Biochemist: The target is PRP3, the yeast U4/U6 small nuclear ribonucleoprotein.
Target sequence: GAMVVKDQVDLRKRKHLEENERRHEDAIKRRKEAVNMNVEKPTVYHCKVFQFKNLQNPKIRFKLKMNSKELSLKGLCLRIRDDGPGIIIVVGNEKSCKFYENLVMKRIKWNEDFELHTNTGDIKMDMHNNSISKTWEGYLQDCKFKGWFMKVCNDQDSLLRTLGQFDSEHFYSPVQT
Starting minibinder, the first template: DRRRLRRRARRVIEDLADFLDDEIEETGNPDDPRARLDTAKRVLRNIDPDDPSERRERRRKRRAYRALRRAFRR

Predicted structure:
């Protein structure tokens, strides 16, 4: 209902010509009807939030992004510089959020050392102090995220500003170590 | 169904390309195509799973790597 007005605004901003907009709206309506027949819409937005100390391991970044896309989850992953702490937010249906939680909390070994291949050689990366925590879970009445993206922020203020664009700055707590 | 598999494969390739674009952009990469390709190859090597139980993910990476090499050559 009224809860999805923002998605409709984004569609209107992309249109210039009335004729092209009408064709686009007709195509959207037909896709929407087909989706309603074949796909059950979520009745509530499930949300899970996690925080990590370090995300330099490219295998972990790969798993986070590819699984968020496969599960059709919305949200983000932000970190403060390449070697600093960060936050993961996922939003979607209950089953997808539970799967992602198991991935993040159980299958990924955040404190496992890894080898990084660089243009000047191989580096062994010590992750024994790395950690992950689930800091929040609940339900959202509205989902501000359009997709799922990953970003490296220059500092904490930049990370908080980015979260602010999605009414999500309250989810972040600075890491104490 | 072959059509469904084709659509899934395309989505996986697109998602991997998006991931690699993010990784290249975060390294402060110049607009040099050769440097971008070298970075992409390094990222792909770095995400190769060490665990045999991740065989499905390894196959996914190999397909995407071949597709990405074709894309960067053009």
């Amino acid at each position: 209902g009224a809860m999805v007005v923002k998605d409709q605004v984004d569609l209107r901003k992309r249109k210039h010509l009335e004729e092209n907009e009408r064709r686009h709206e007709d195509a959207i309506k037909r896709r929407k009807e087909a989706v309603n027949m074949n796909v059950e819409k979520p009745t509530v937005y499930h949300c899970k939030v996690f925080q990590f100390k370090n995300l330099q391991n490219p295998k972990i970044r790969f798993k986070l992004k590819m699984n968020s896309k496969e599960l059709s989850l919305k949200g983000l992953c932000l970190r403060i510089r390449d070697d600093g702490p960060g936050i993961i937010i996922v939003v979607g249906n209950e089953k997808s959020c539970k799967f992602y939680e198991n991935l993040v909390m159980k299958r990924i070994k955040w404190n496992e050392d890894f080898e990084l291949h660089t243009n000047t050689g191989d580096i062994k990366m010590d992750m024994h102090n790395n950690s992950i925590s689930k800091t929040w879970e609940g339900y959202l009445q509205d989902c501000k995220f359009k997709g799922w993206f990953m970003k490296v922020c220059n500092d904490q203020d930049s990370l908080l500003r980015t979260l602010g664009q999605f009414d999500s700055e309250h989810f972040y707590s600075p890491v104490q170590t | 169904d072959r059509r469904r598999l084709r659509r899934r494969a395309r989505r996986v390739i697109e998602d991997l390309a998006d991931f690699l674009d993010d990784e290249i952009e975060e390294t402060g990469n110049p607009d040099d195509p050769r440097a971008r390709l070298d970075t992409a190859k390094r990222v792909l090597r770095n995400i190769d799973p060490d665990d045999p139980s991740e065989r499905r993910e390894r196959r996914r990476k190999r397909r995407a790597y071949r597709a990405l090499r074709r894309a960067f050559r053009r």
Structures and verdicts alike are computed predictions about the interface, not measured affinities. The first mutant has two swaps in binder helix 1, F19L and E26A. What is the expected affinity change?

Structural biologist: A large decrease, so the template stays. There, binder Phe19 lies against target Arg61, Phe62 and Lys65, while Glu26 touches target Val152. The mutant can't be placed confidently, so it offers no new contacts to read. Leu19 is still greasy but has no aromatic ring, which may matter beside Phe62. The pair doesn't show which swap does the harm.

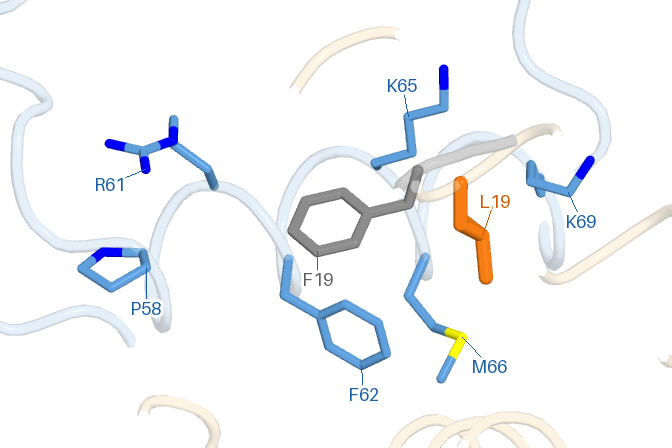
Close-up of F19L, with the old side chain gray, the new one orange, and target Pro58, Arg61, Phe62, Lys65, Met66 and Lys69 blue. Each close-up shows one of several predicted models, with close polar atoms joined by dashes; only those that persist from model to model count as bonds in the text.

Biochemist: Next come D15T and E23R in helix 1, R45A in helix 2 and E54D in the loop before helix 3. Do they disrupt the binder's association with the target?

Structural biologist: Yes, severe disruption is predicted, and the template is kept. Before the swaps, Asp15 rests on target Met66 and Lys69, Glu23 forms a salt bridge with Arg61, Arg45 packs against and hydrogen-bonds His117, and Glu54 pairs with Lys63. Afterwards no placement is reliable. Arg23 would set positive charge against Arg61, a plausible problem, though four swaps share the blame.

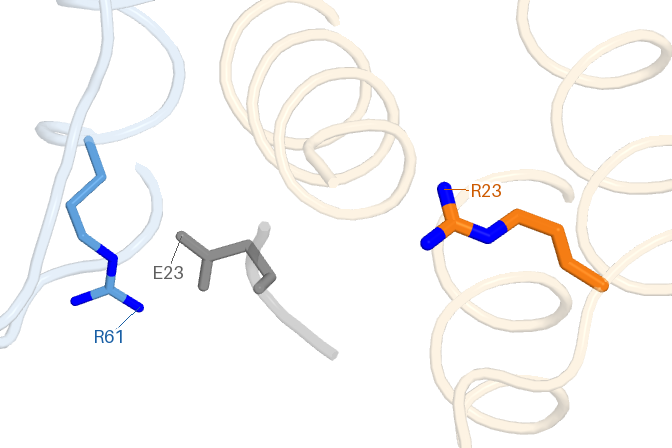
Close-up of E23R, with target Arg61.

Biochemist: The next mutant combines L5D and V12F in helix 1 with D48K and S53G in the loop after helix 2. Is this set deleterious to binding?

Structural biologist: No; it is predicted to be advantageous, and all four swaps enter the template. Val12 only grazes target Met66, whereas Phe12 covers both Phe62 and Met66, probably because it is larger and aromatic. Lys48 gives up a backbone hydrogen bond to Lys59 and keeps a light touch. Binder Arg42 gains a hydrogen bond to Asn119. Positions 5 and 53 make no steady contact before or after, and no single swap can claim the gain.

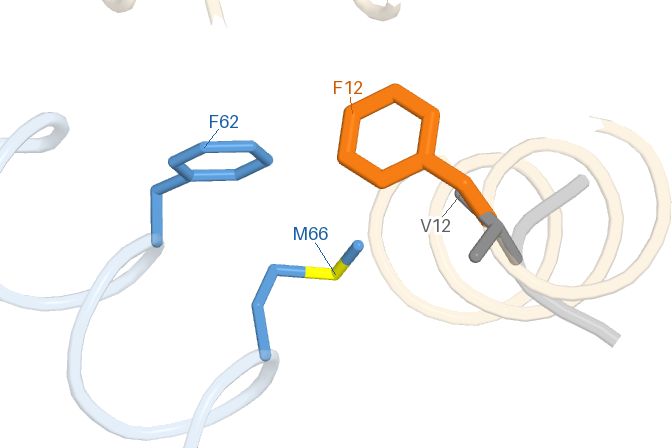
Close-up of V12F, with target Phe62 and Met66.

Biochemist: On that template, try F12Q and E25R in helix 1, K48E in the loop and R60A in helix 3. Which way does binding move?

Structural biologist: No directional change is predicted, so the template stands. Gln12 loses Phe62 and only brushes Met66, while Glu48 regains the backbone hydrogen bond to target Lys59. That loss and gain may offset each other. Positions 25 and 60 touch nothing steadily in either version. Phe12 is therefore helpful at most, not proven essential.

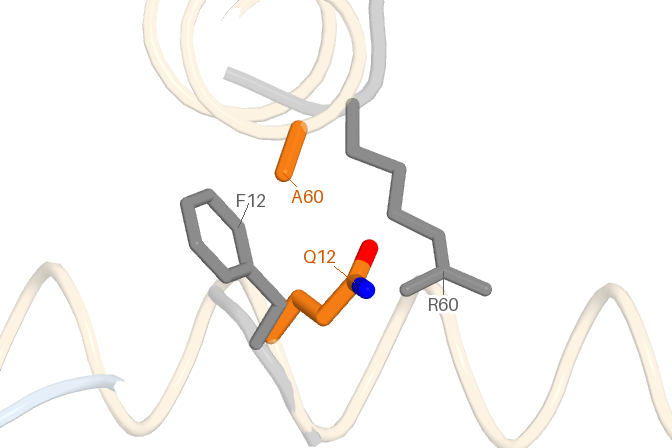
Close-up of F12Q and R60A, with no target residue near enough to be drawn.

Biochemist: Now N46D in helix 2 and K61L in helix 3. What affinity change is expected?

Structural biologist: A large decrease, and the template is unchanged. Asn46 sits against target Pro58 and His117, and its side chain hydrogen-bonds the backbone of His117. Lys61 lies along Phe62. The mutant yields no trustworthy arrangement. Asp46 is close to Asn in size but carries a negative charge, which may suit that spot poorly; Leu61 could also contribute.

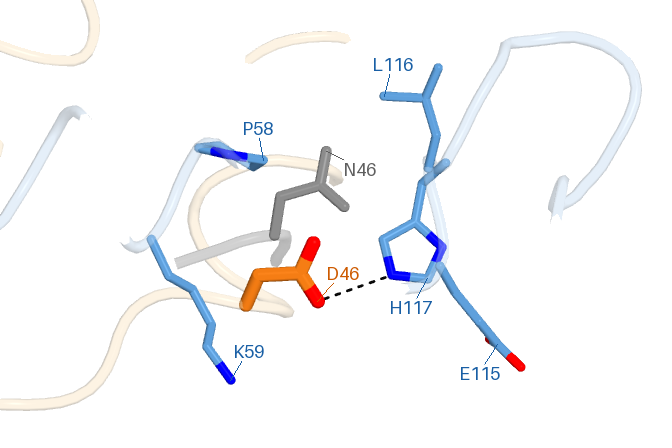
Close-up of N46D, with target Pro58, Lys59, Glu115, Leu116 and His117.

Biochemist: The next mutant has L16V and D18Q in helix 1, N46M in helix 2 and I47L just after it. Is association disrupted?

Structural biologist: Yes, strongly, by prediction; the template remains. The binder shifts. Val16 keeps Phe62 and adds Met66, but Gln18 trades a salt bridge with Lys65 for a glancing touch. Met46 leaves His117 for Pro58, Lys59 and Phe62, and Leu47 keeps Phe62 but loses Pro58. Arg42 also loses Thr118 and its hydrogen bond to Asn119, and Lys61 loses Phe62, although Arg45 gains a hydrogen bond to His117. Met46 has no amide to replace Asn46's polar contact, a likely part of the cost.

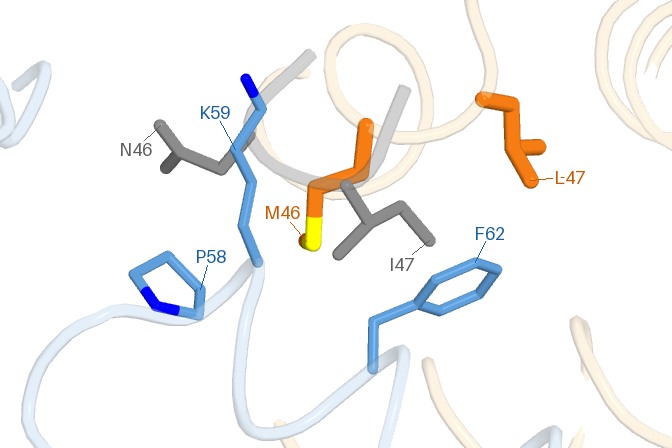
Close-up of N46M and I47L, with target Pro58, Lys59 and Phe62.

Biochemist: Consider F12V, L16K and F19H in helix 1, with D50L in the loop. Is this combination deleterious?

Structural biologist: Yes, markedly so in the prediction, and the template holds. Phe12, Leu16 and Phe19 all press on target Phe62, with Phe12 also reaching Met66 and Phe19 reaching Arg61 and Lys65. Asp50 forms a salt bridge with Lys59. None of this can be traced in the mutant, whose placement is unreliable. Lys16 puts a charge where a greasy side chain met Phe62, a probable liability, but the swaps aren't separated.

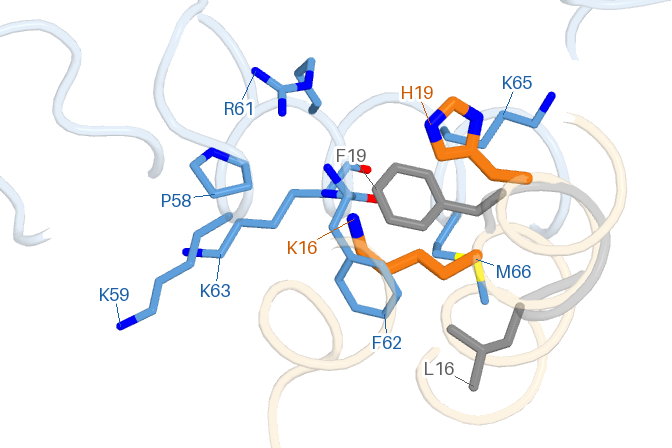
Close-up of F19H and L16K, with target Pro58, Lys59, Arg61, Phe62, Lys63, Lys65 and Met66.

Biochemist: Take E26H in helix 1 with I47M in the loop. What is the direction of any change?

Structural biologist: Downward: binding is predicted to deteriorate, though less drastically than in the worst mutants, and the template stays. His26 still touches Val152, and Met47 still covers Pro58 and Phe62, as Ile47 does. Asp18 loses its salt bridge with Lys65. The contacts at the swapped positions don't explain the drop.

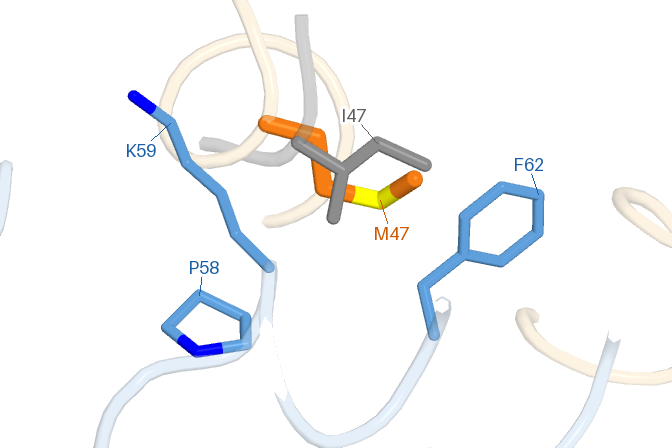
Close-up of I47M, with target Pro58, Lys59 and Phe62.

Biochemist: Now F12L in helix 1, R45Y and N46L in helix 2, and E54Q in the loop. What is the expected affinity change?

Structural biologist: A large decrease; the template is retained. It has Phe12 on Phe62 and Met66, Arg45 against His117, Asn46 on Pro58 and His117 with its backbone hydrogen bond, and Glu54 just grazing Lys63. The mutant's position is too uncertain to compare. Leu46 can't make a side-chain hydrogen bond, which may hurt, but three other swaps accompany it.

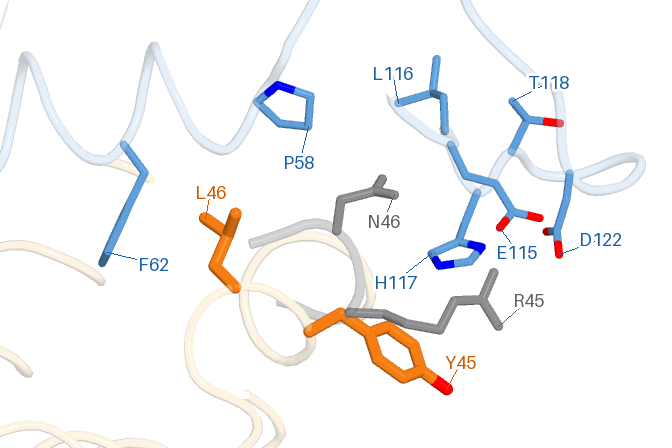
Close-up of N46L and R45Y, with target Pro58, Phe62, Glu115, Leu116, His117, Thr118 and Asp122.

Biochemist: Another set: A17L in helix 1, R42E and N46D in helix 2, and K48E in the loop. Does it disrupt association?

Structural biologist: Yes, a severe loss is predicted, so the template survives. Glu42 abandons His117, Thr118 and Asn119 for Pro58. Asp46 leaves Pro58 and His117 for Lys59 and a salt bridge with Lys63. Position 48 loses its light touch on Lys59, and position 17 is silent throughout. The new acids may favor the target's lysines, consistent with the shifted binder. Glu23 gains Lys65, Asp38 gains His117 and Val43 gains Phe62, but Asp15 loses Lys69, Asp18 loses Lys65 and Glu26 loses Val152.

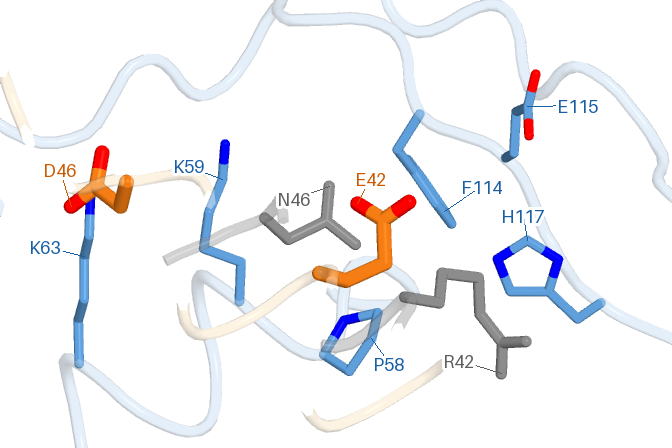
Close-up of N46D and R42E, with target Pro58, Lys59, Lys63, Phe114, Glu115 and His117.

Biochemist: Next, E23D and E26G in helix 1, I47V in the loop and K61N in helix 3. Is the set deleterious?

Structural biologist: Yes, strongly, according to the prediction; the template is kept. Glu23 pairs with Arg61, Glu26 touches Val152, Ile47 covers Pro58 and Phe62, and Lys61 lies on Phe62. The mutant has no dependable placement. Every replacement is smaller, so reduced reach is a reasonable suspicion, with no way to rank the four.

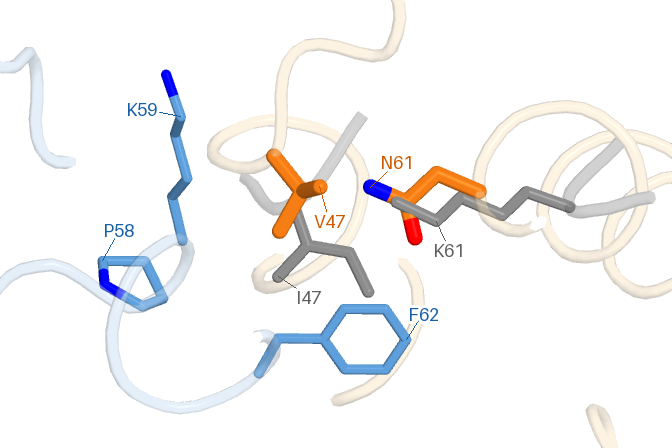
Close-up of I47V and K61N, with target Pro58, Lys59 and Phe62.

Biochemist: Try L16I and D21T in helix 1, E54D in the loop and E57L in helix 3. Which direction?

Structural biologist: Upward: binding is predicted to improve, and all four swaps join the template. Ile16 keeps Phe62, and Leu57 newly reaches it, a sensible greasy match. Asp54 loses the faint touch on Lys63, while position 21 has no steady contact either way. The binder shifts: Asn46 adds Leu116, Lys48 hydrogen-bonds His117, and Asp50 adds a salt bridge with Lys63. Asp18 loses Lys65 and Lys61 loses Phe62. The gain belongs to the set.

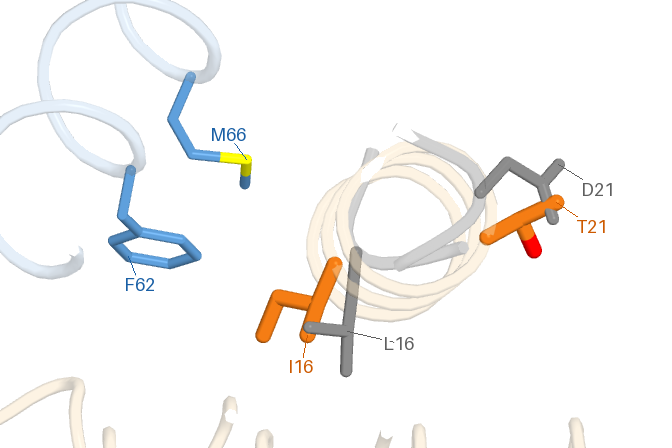
Close-up of L16I and D21T, with target Phe62 and Met66.

Biochemist: From this template, N46R in helix 2 with I47L beside it. What affinity change is expected?

Structural biologist: A large decrease, leaving the template in place. Asn46 now meets Pro58, Leu116 and His117 and still hydrogen-bonds the His117 backbone; Ile47 covers Pro58 and Phe62. The mutant can't be positioned with confidence. Arg46 is bulkier and charged, so it may not fit where Asn does, though Leu47 is not excluded as a cause.

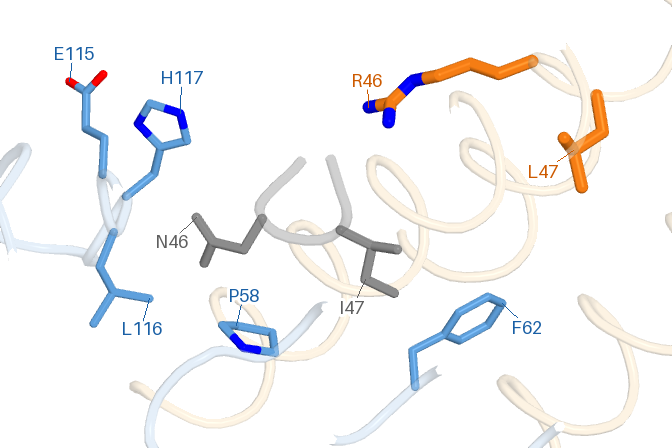
Close-up of N46R and I47L, with target Pro58, Phe62, Glu115, Leu116 and His117.

Biochemist: Now D15Y in helix 1 and A67I in helix 3. Is association disrupted?

Structural biologist: No, it is predicted to be promoted, and both swaps are carried forward. Asp15 packs on Met66 and Lys69 and forms a salt bridge with Lys69. Tyr15 gives up that salt bridge, keeps the packing, and adds contact and a hydrogen bond with Glu70. Removing an acid near Glu70 probably helps too. After a shift, Arg11 forms a salt bridge with Glu70 and Phe12 packs on Phe62. Position 67 has no steady contact before or after.

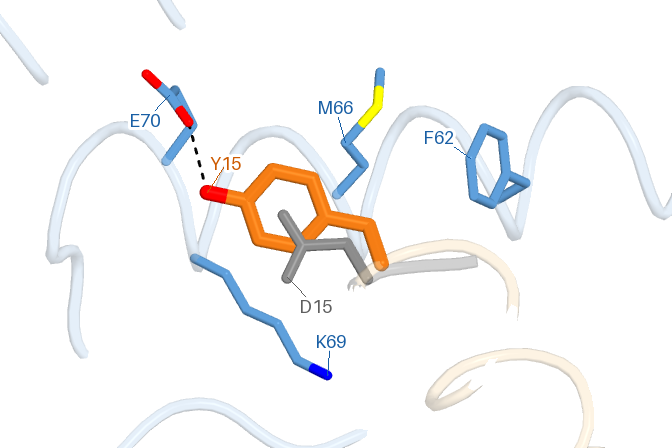
Close-up of D15Y, with target Phe62, Met66, Lys69 and Glu70.

Biochemist: Then F12Y and Y15F in helix 1, R45E in helix 2 and D50E in the loop. Is this deleterious?

Structural biologist: Yes, heavily, by prediction, and the template stays. Phe15 gains Phe62 and Lys65 but loses Glu70, having no hydroxyl for that hydrogen bond. Tyr12 merely skims Phe62 and Met66. Glu45 still touches His117 but loses Arg45's hydrogen bond, and Glu50 replaces salt bridges with Lys59 and Lys63 with a slight touch on Lys63. The shifted binder also loses Arg11–Glu70, Ile16–Phe62 and Asp18–Lys69. The swaps can't be ranked.

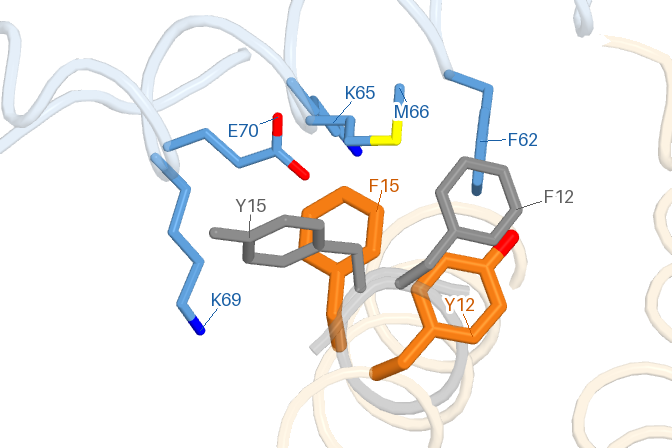
Close-up of Y15F and F12Y, with target Phe62, Lys65, Met66, Lys69 and Glu70.

Biochemist: So which design leads overall?

Structural biologist: The D15Y and A67I mutant, with the swaps inherited from earlier templates. It is predicted to be far better than the starting design, with a confident interface.
Final binder: DRRRDRRRARRFIEYIADFLTDEIEETGNPDDPRARLDTAKRVLRNIKPDDPGDRRLRRRKRRAYRILRRAFRR

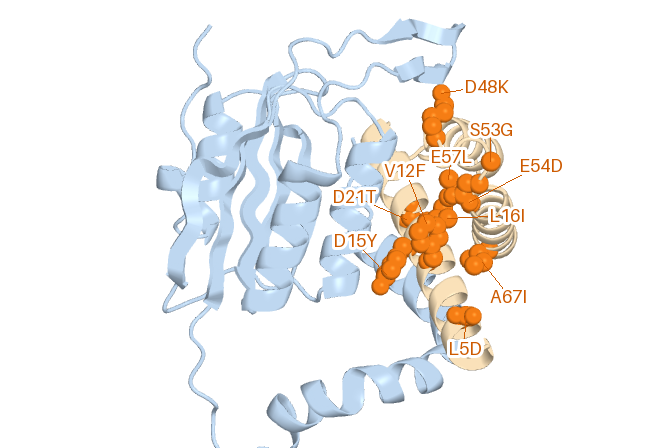
The whole final complex, target pale blue and binder pale orange, with side chains that differ from the start as orange spheres.

Biochemist: What does this target want from a binder?

Structural biologist: The predictions favor a greasy helix 1 face against Phe62 and Met66: Phe19, Leu or Ile at 16, and probably Phe12, though Gln12 costs little in one combination. Tyr15 suits the Met66, Lys69 and Glu70 patch, with Arg11 also pairing with Glu70. Acids at 18, 22, 23 and 50 answer the target's Arg61 and lysines.

At the His117 edge, keep Arg42, Arg45 and especially Asn46: Asp, Met, Leu and Arg at 46 all appear in much weaker mutants, though always with other swaps. Ile47 is also best kept, since Leu, Met and Val appear only in losing sets. Lys48 is less certain.

Avoid acids at 42, 45 or 46, a positive charge at 23 or 16, and loss of the acid at 50. These are cautions drawn from combined swaps, not isolated proofs.